# Nanobody mutations against a RelE/StbE family toxin

The target was a bacterial type II toxin-antitoxin system mRNA interferase toxin of the RelE/StbE family.

Target sequence: MFTLVVPDQFLKTANKFFNRHPDLISQLIKIIEILINDPLHPSLQLHSLKGKFKGLSAIRLAYKYRITIIMQIEKKEITLIDIGSHNNIYR

Starting nanobody, numbered sequentially along the chain: QVQLQESGGGLVQAGGSLRLSCAASGSISSERPDTWYRQAPGKQREWVATMFVGEIPLYASSVEGRFTLSRDNAKNTVYLQMNSLKPEDTAVYYCNLEQGGREYWGQGTQVTVSS

All structures and binding outcomes here were predicted by computation, and none was measured.

## CDR3 and the target helix around I29

The first variant combined T50I, E98L, Q99T and G101N. Binder E98 had hydrogen-bonded to target S26 and packed against S26, I29 and K30. T50 had grazed target I25 and I29, and Q99 and G101 had grazed E33. The prediction was a worse binder. I50 packed more fully, but L98 gave up the hydrogen bond and N101 lost steady contact, which may have outweighed that gain.

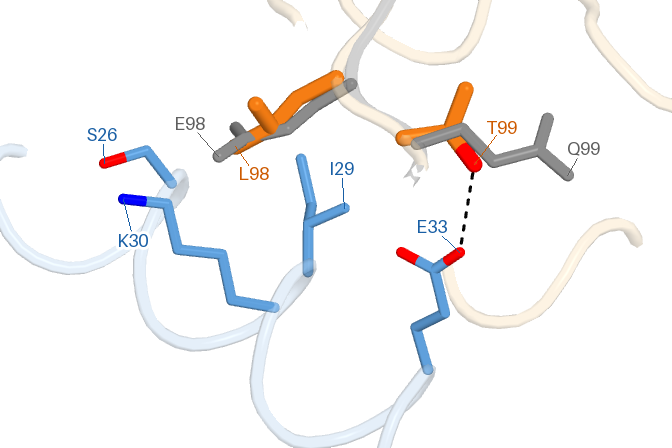
E98L and Q99T near target S26, I29, K30 and E33, with old side chains gray, new ones orange and target residues blue. The close-ups each come from a single predicted structure, whose polar contacts are dashed; the discussion ignores those that don't recur across predictions.

## CDR2 and the hydrophobic patch around target L28

Next came R32G, F52L and I56S on the starting design. R32 had made no lasting contact, while F52 had rested on target V6, F10, L28, I32 and L80, and I56 on V6 and L11. Predicted binding was far worse, and no reliable bound structure emerged. A small polar serine may suit this greasy patch poorly, and glycine may have loosened CDR1.

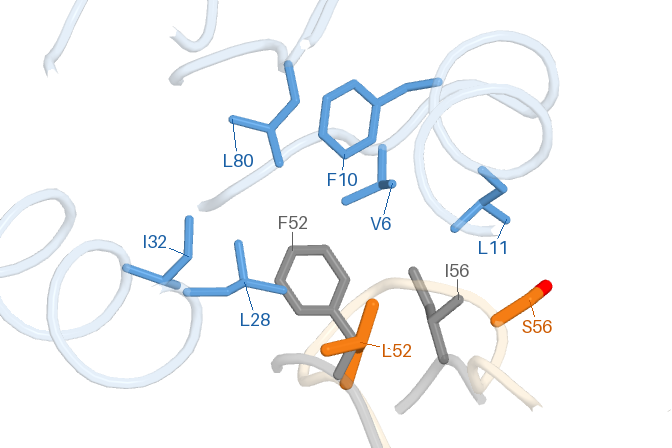
F52L and I56S laid onto the earlier pose, near target V6, F10, L11, L28, I32 and L80.

F52L was then tried alone, replacing the ring in that same patch. It was predicted to be beneficial and became the working design. L52 kept only target L28, but binder T50 gained I29 and V53 gained I36, while E98 lost K30. The smaller side chain may have let its neighbors settle closer. This also pointed to R32G or I56S as the earlier problem.

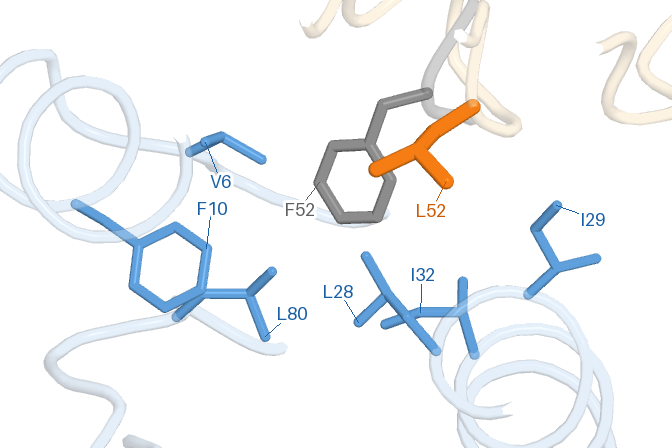
F52L among target V6, F10, L28, I29, I32 and L80.

## CDR2 and the target helix around N15

The next variant carried I56F, L58M and G100R. I56 had touched target V6, L58 had only brushed L11, A14, N15, F18, I25 and L28, and the G100 backbone had hydrogen-bonded to E33. The result was a better predicted binder, with all three mutations carried forward. F56 added target L11, M58 packed against L11, A14, N15 and F18, and R100 kept the backbone bond. Binder E31 reached target M1 and I36, although the new T50 and V53 contacts disappeared. Fuller hydrophobic coverage plausibly helped, but no single mutation could be credited.

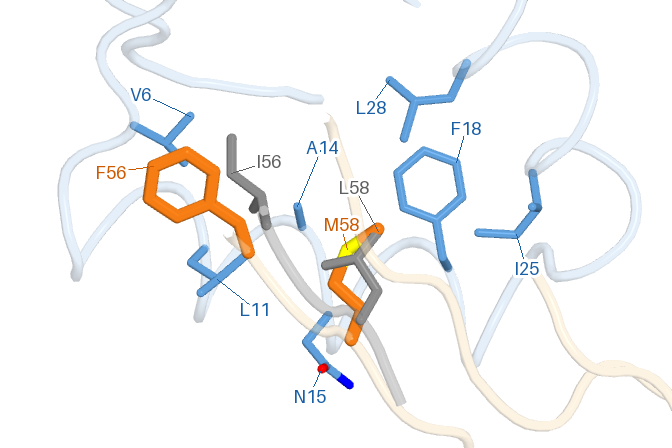
L58M and I56F beside target V6, L11, A14, N15, F18, I25 and L28.

F56I, Y59R and G101A followed. F56 had covered target V6 and L11, the Y59 backbone had bonded to N15 and N19, and G101 had skimmed E33. Predicted binding fell far below that of the working design. All those contacts survived, and only binder E31's packing was lost, so the contacts did little to explain the drop.

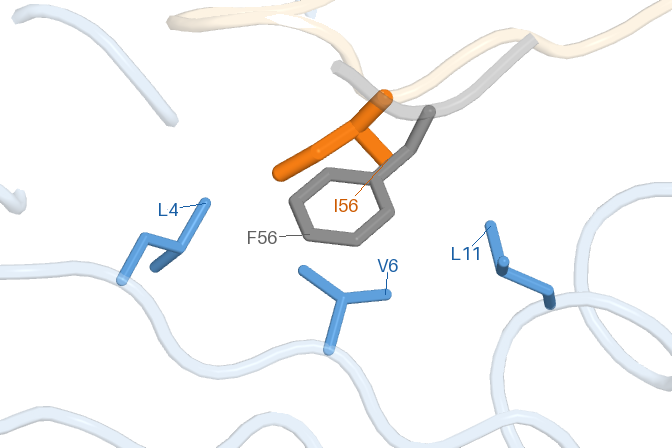
F56I next to target L4, V6 and L11.

Another variant combined M58H, Y59L, E98L and R100K. M58 had lain along target L11, A14, N15 and F18, and Y59 had bonded to N15 and N19. E98 had engaged S26, I29 and K30, and R100 had bonded to E33. The computed verdict was strongly detrimental. H58 retained only L11 and A14, L59 lost the N19 bond and L98 the S26 bond, while K100 kept its own. Binder W47 and L52 also lost target P22 and L28, suggesting a general loosening.

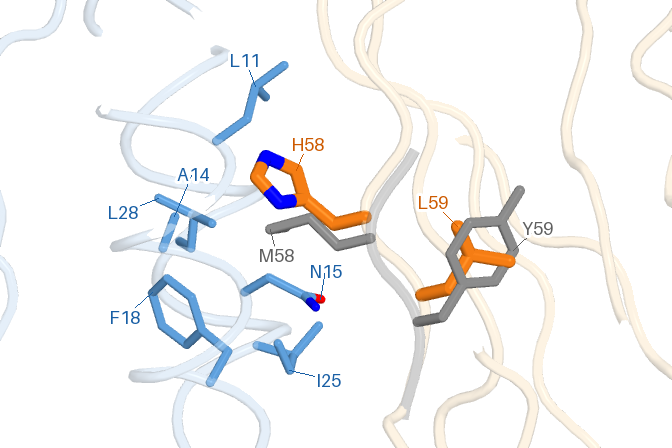
M58H and Y59L near target L11, A14, N15, F18, I25 and L28.

E31I, F56I, M58Y and Y59D changed the residue touching target M1 and I36, along with three that lined the stretch from V6 to N19. The prediction was a far worse binder that could not be placed with confidence. Tyrosine may have crowded position 58, but any of the four could have contributed.

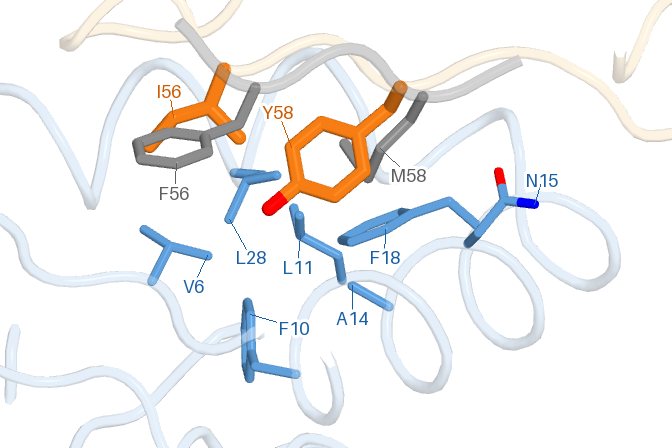
M58Y and F56I with target V6, F10, L11, A14, N15, F18 and L28.

P33V, M58R and R100H altered binder P33's contact with target I29, M58's seat around A14 and R100's backbone link to E33. Expected binding was far weaker than the working design's, again without a dependable pose. Arginine at 58 would have put a charge against a largely nonpolar surface near target K12 and K16, one possible cause.

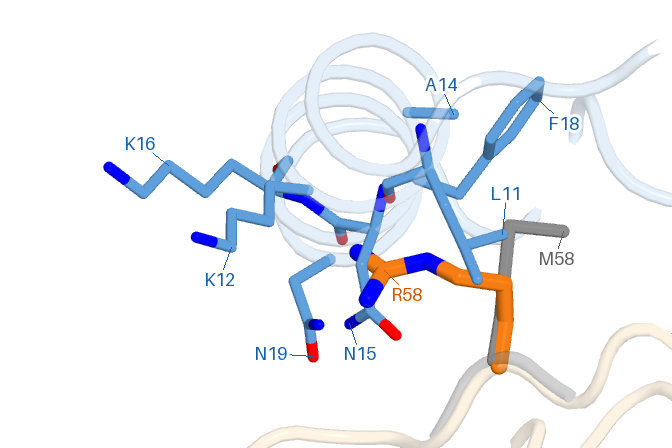
M58R laid onto the earlier pose, near target L11, K12, A14, N15, K16, F18 and N19.

T35V, M58V and G101L came next. T35 had lightly touched target I25 and I29, M58 had spanned L11 to F18, and G101 had brushed E33. The set was predicted to be highly detrimental. V35 picked up I25 and L101 picked up K30, but V58 held only N15, and binder E31 lost I36. Valine was probably too short to cover that helix face.

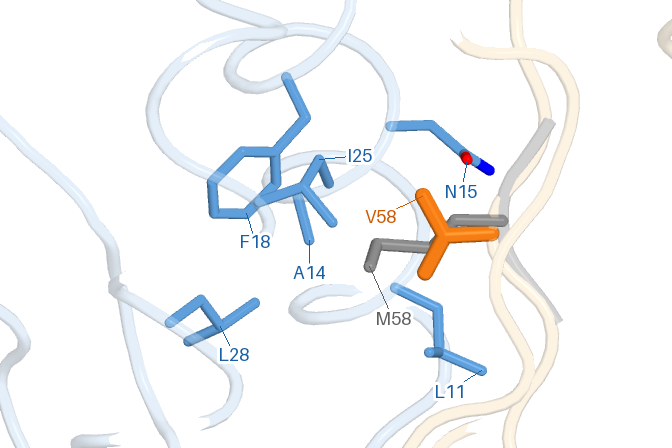
M58V facing target L11, A14, N15, F18, I25 and L28.

## The L28 patch and its surroundings

T35V was also combined with L52F and P57T. Besides T35's light contacts, L52 had rested on target L28 and P57 had grazed L11 and N15. This gave a worse predicted binder. V35 packed against I25, F52 reached L28, I29 and I32, and T57 grazed only L11. Binder E31 lost target M1 and I36, and V53 lost L4, so local gains may have cost contact at the edge.

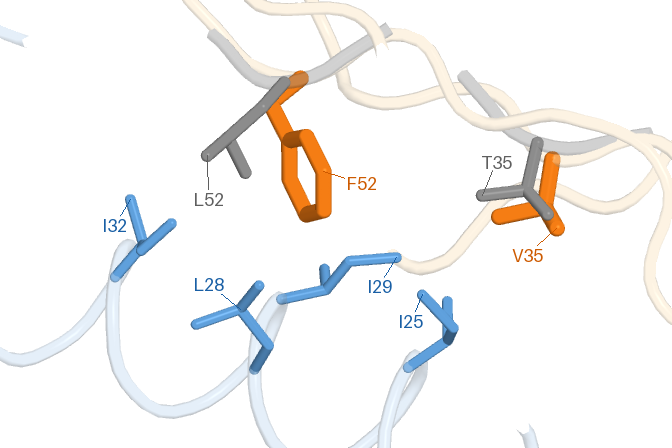
L52F and T35V beside target I25, L28, I29 and I32.

L52F alone changed just the residue on target L28. Predicted binding was on par with the working design, so leucine stayed. F52 covered target V6, L28, I32 and L80, while binder E31 lost its packing and M58 lost L11, apparently an even trade. Leucine's earlier advantage thus seemed to depend on its neighbors.

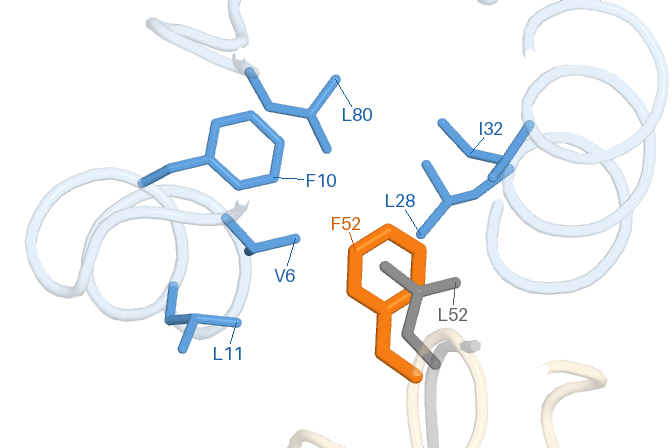
L52F among target V6, F10, L11, L28, I32 and L80.

## Both target helices, from N15 to E33

Q99N shortened a side chain that had only skimmed target E33. The modelled effect was detrimental. N99 made the same faint contact, but binder E98 lost its S26 hydrogen bond and sat close to target E33. Repulsion between the two glutamates was a likely cause.

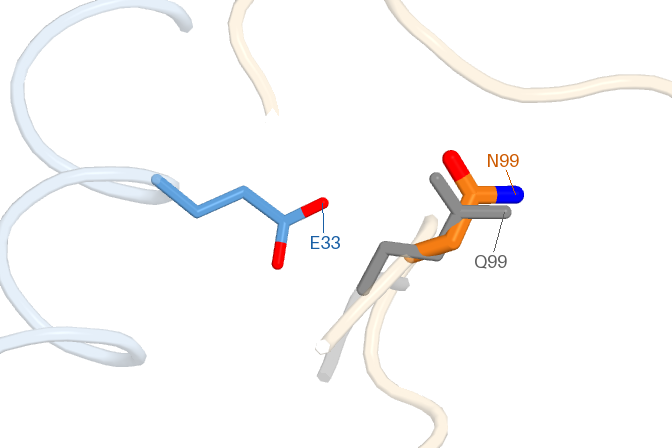
Q99N near target E33.

M58L replaced the methionine lying on target L11, A14, N15 and F18. No real change in binding was predicted, and it was not kept. L58 held all but F18, and binder E64 gained a hydrogen bond to N15. The two similarly sized hydrophobes looked interchangeable, which suggested that the earlier three-mutation gain owed more to I56F or G100R.

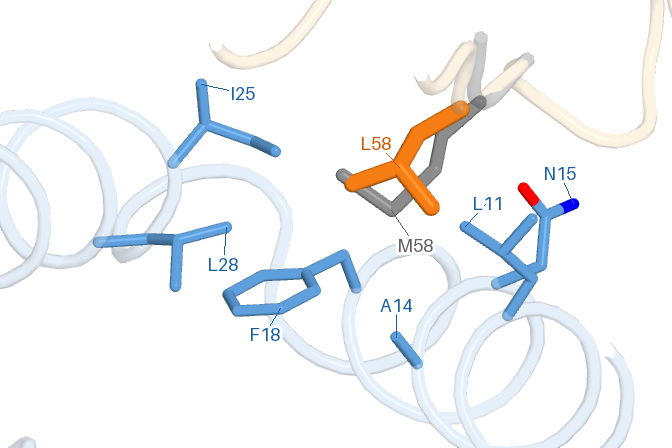
M58L against target L11, A14, N15, F18, I25 and L28.

M58L was then joined by P33A, P57T and E98F. Binder P33 had touched target I29, P57 had grazed L11 and N15, and E98 had bonded to S26 while packing against I29 and K30. Predicted binding beat the working design's, and all four were adopted. F98 spread over I29, K30 and E33, A33 kept I29, T57 remained peripheral and L58 covered A14, N15 and F18. Binder T50 and L52 gained I29, and E31 bonded to target N37. Tighter packing around I29 and one fewer acid near E33 may have repaid the lost S26 bond, though E98F was never isolated.

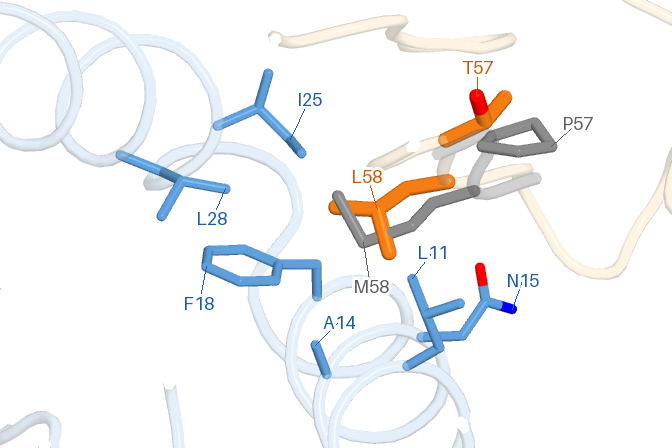
M58L and P57T near target L11, A14, N15, F18, I25 and L28.

F56Y, Y59L and R100Y followed. By then F56 contacted target V6, F10, L11, A14, L28 and L80, while Y59 and R100 bonded through their backbones. The combination was predicted to be inconsequential and was not adopted. Y56 exchanged some packing for hydrogen bonds to the target backbone at L4 and V6. L59 and Y100 kept their bonds, as backbone contacts can. Binder V53 gained target I36, but L52, L58 and E64 each lost a contact, so the changes may have cancelled out.

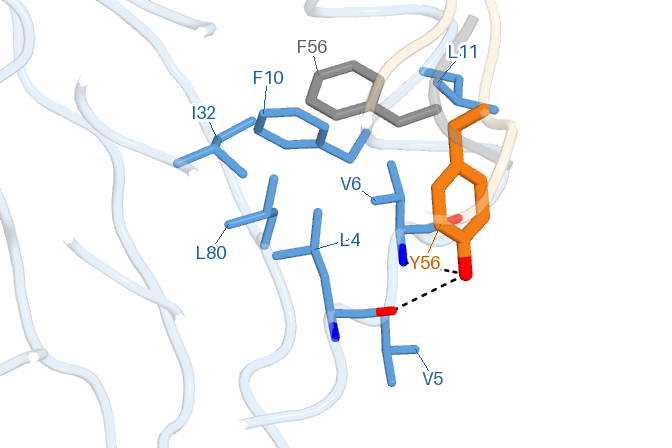
F56Y beside target L4, V5, V6, F10, L11, I32 and L80.

L58E, Y59S, F98P and R100Q changed the residues packed on target A14, N15 and F18 and on I29, K30 and E33, plus their backbone-bonding neighbors. The outcome was a far worse predicted binder with no trustworthy pose. Burying glutamate is costly and proline could have distorted CDR3, so both packing sites may have suffered.

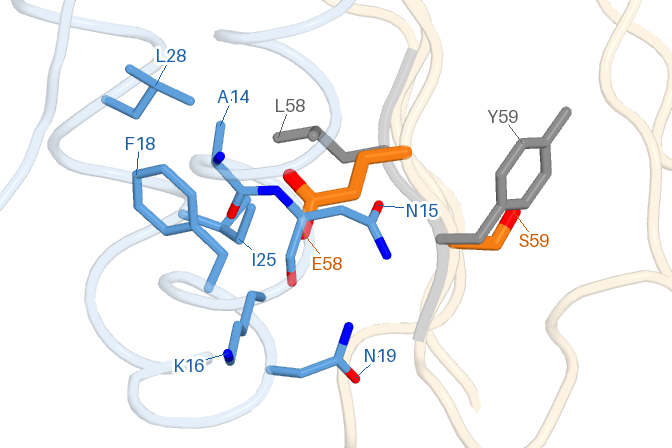
L58E and Y59S laid onto the earlier pose, near target A14, N15, K16, F18, N19, I25 and L28.

## The whole interface

The best design carried P33A, F52L, I56F, P57T, E98F and G100R. Its predicted binding was far better than the start's, with a confidently modelled interface.

Final sequence: QVQLQESGGGLVQAGGSLRLSCAASGSISSERADTWYRQAPGKQREWVATMLVGEFTLYASSVEGRFTLSRDNAKNTVYLQMNSLKPEDTAVYYCNLFQRGREYWGQGTQVTVSS

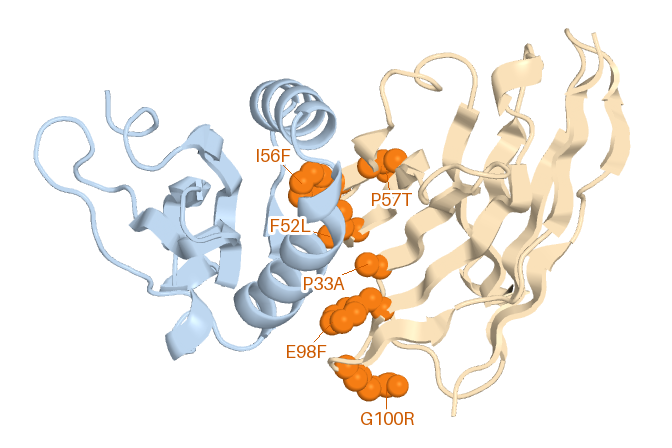
The final complex, with the target pale blue, the binder pale orange and side chains that differ from the start as orange spheres.

The predictions favored broad hydrophobic coverage. That meant an aromatic at binder 56 for the patch around target V6 and L11, and leucine or phenylalanine at 52, depending on context. Position 58 suited leucine or methionine against target A14, N15 and F18. Binder A33, T50, L52 and F98 surrounded target I29, while framework W47, never varied, covered F18, P22 and I25.

Polar contacts completed the modelled interface: binder Y59, S61 and E64 with target N15 and N19, E31 with N37, and the backbone at 100 and 101 with E33. Positions 59 and 100 tolerated other side chains in one combination.

The predictions argued against shortening Q99 beside an acidic residue 98. They also disfavored shrinking F56 or putting charged, short or aromatic residues at 58, although those warnings came only from variants with several mutations.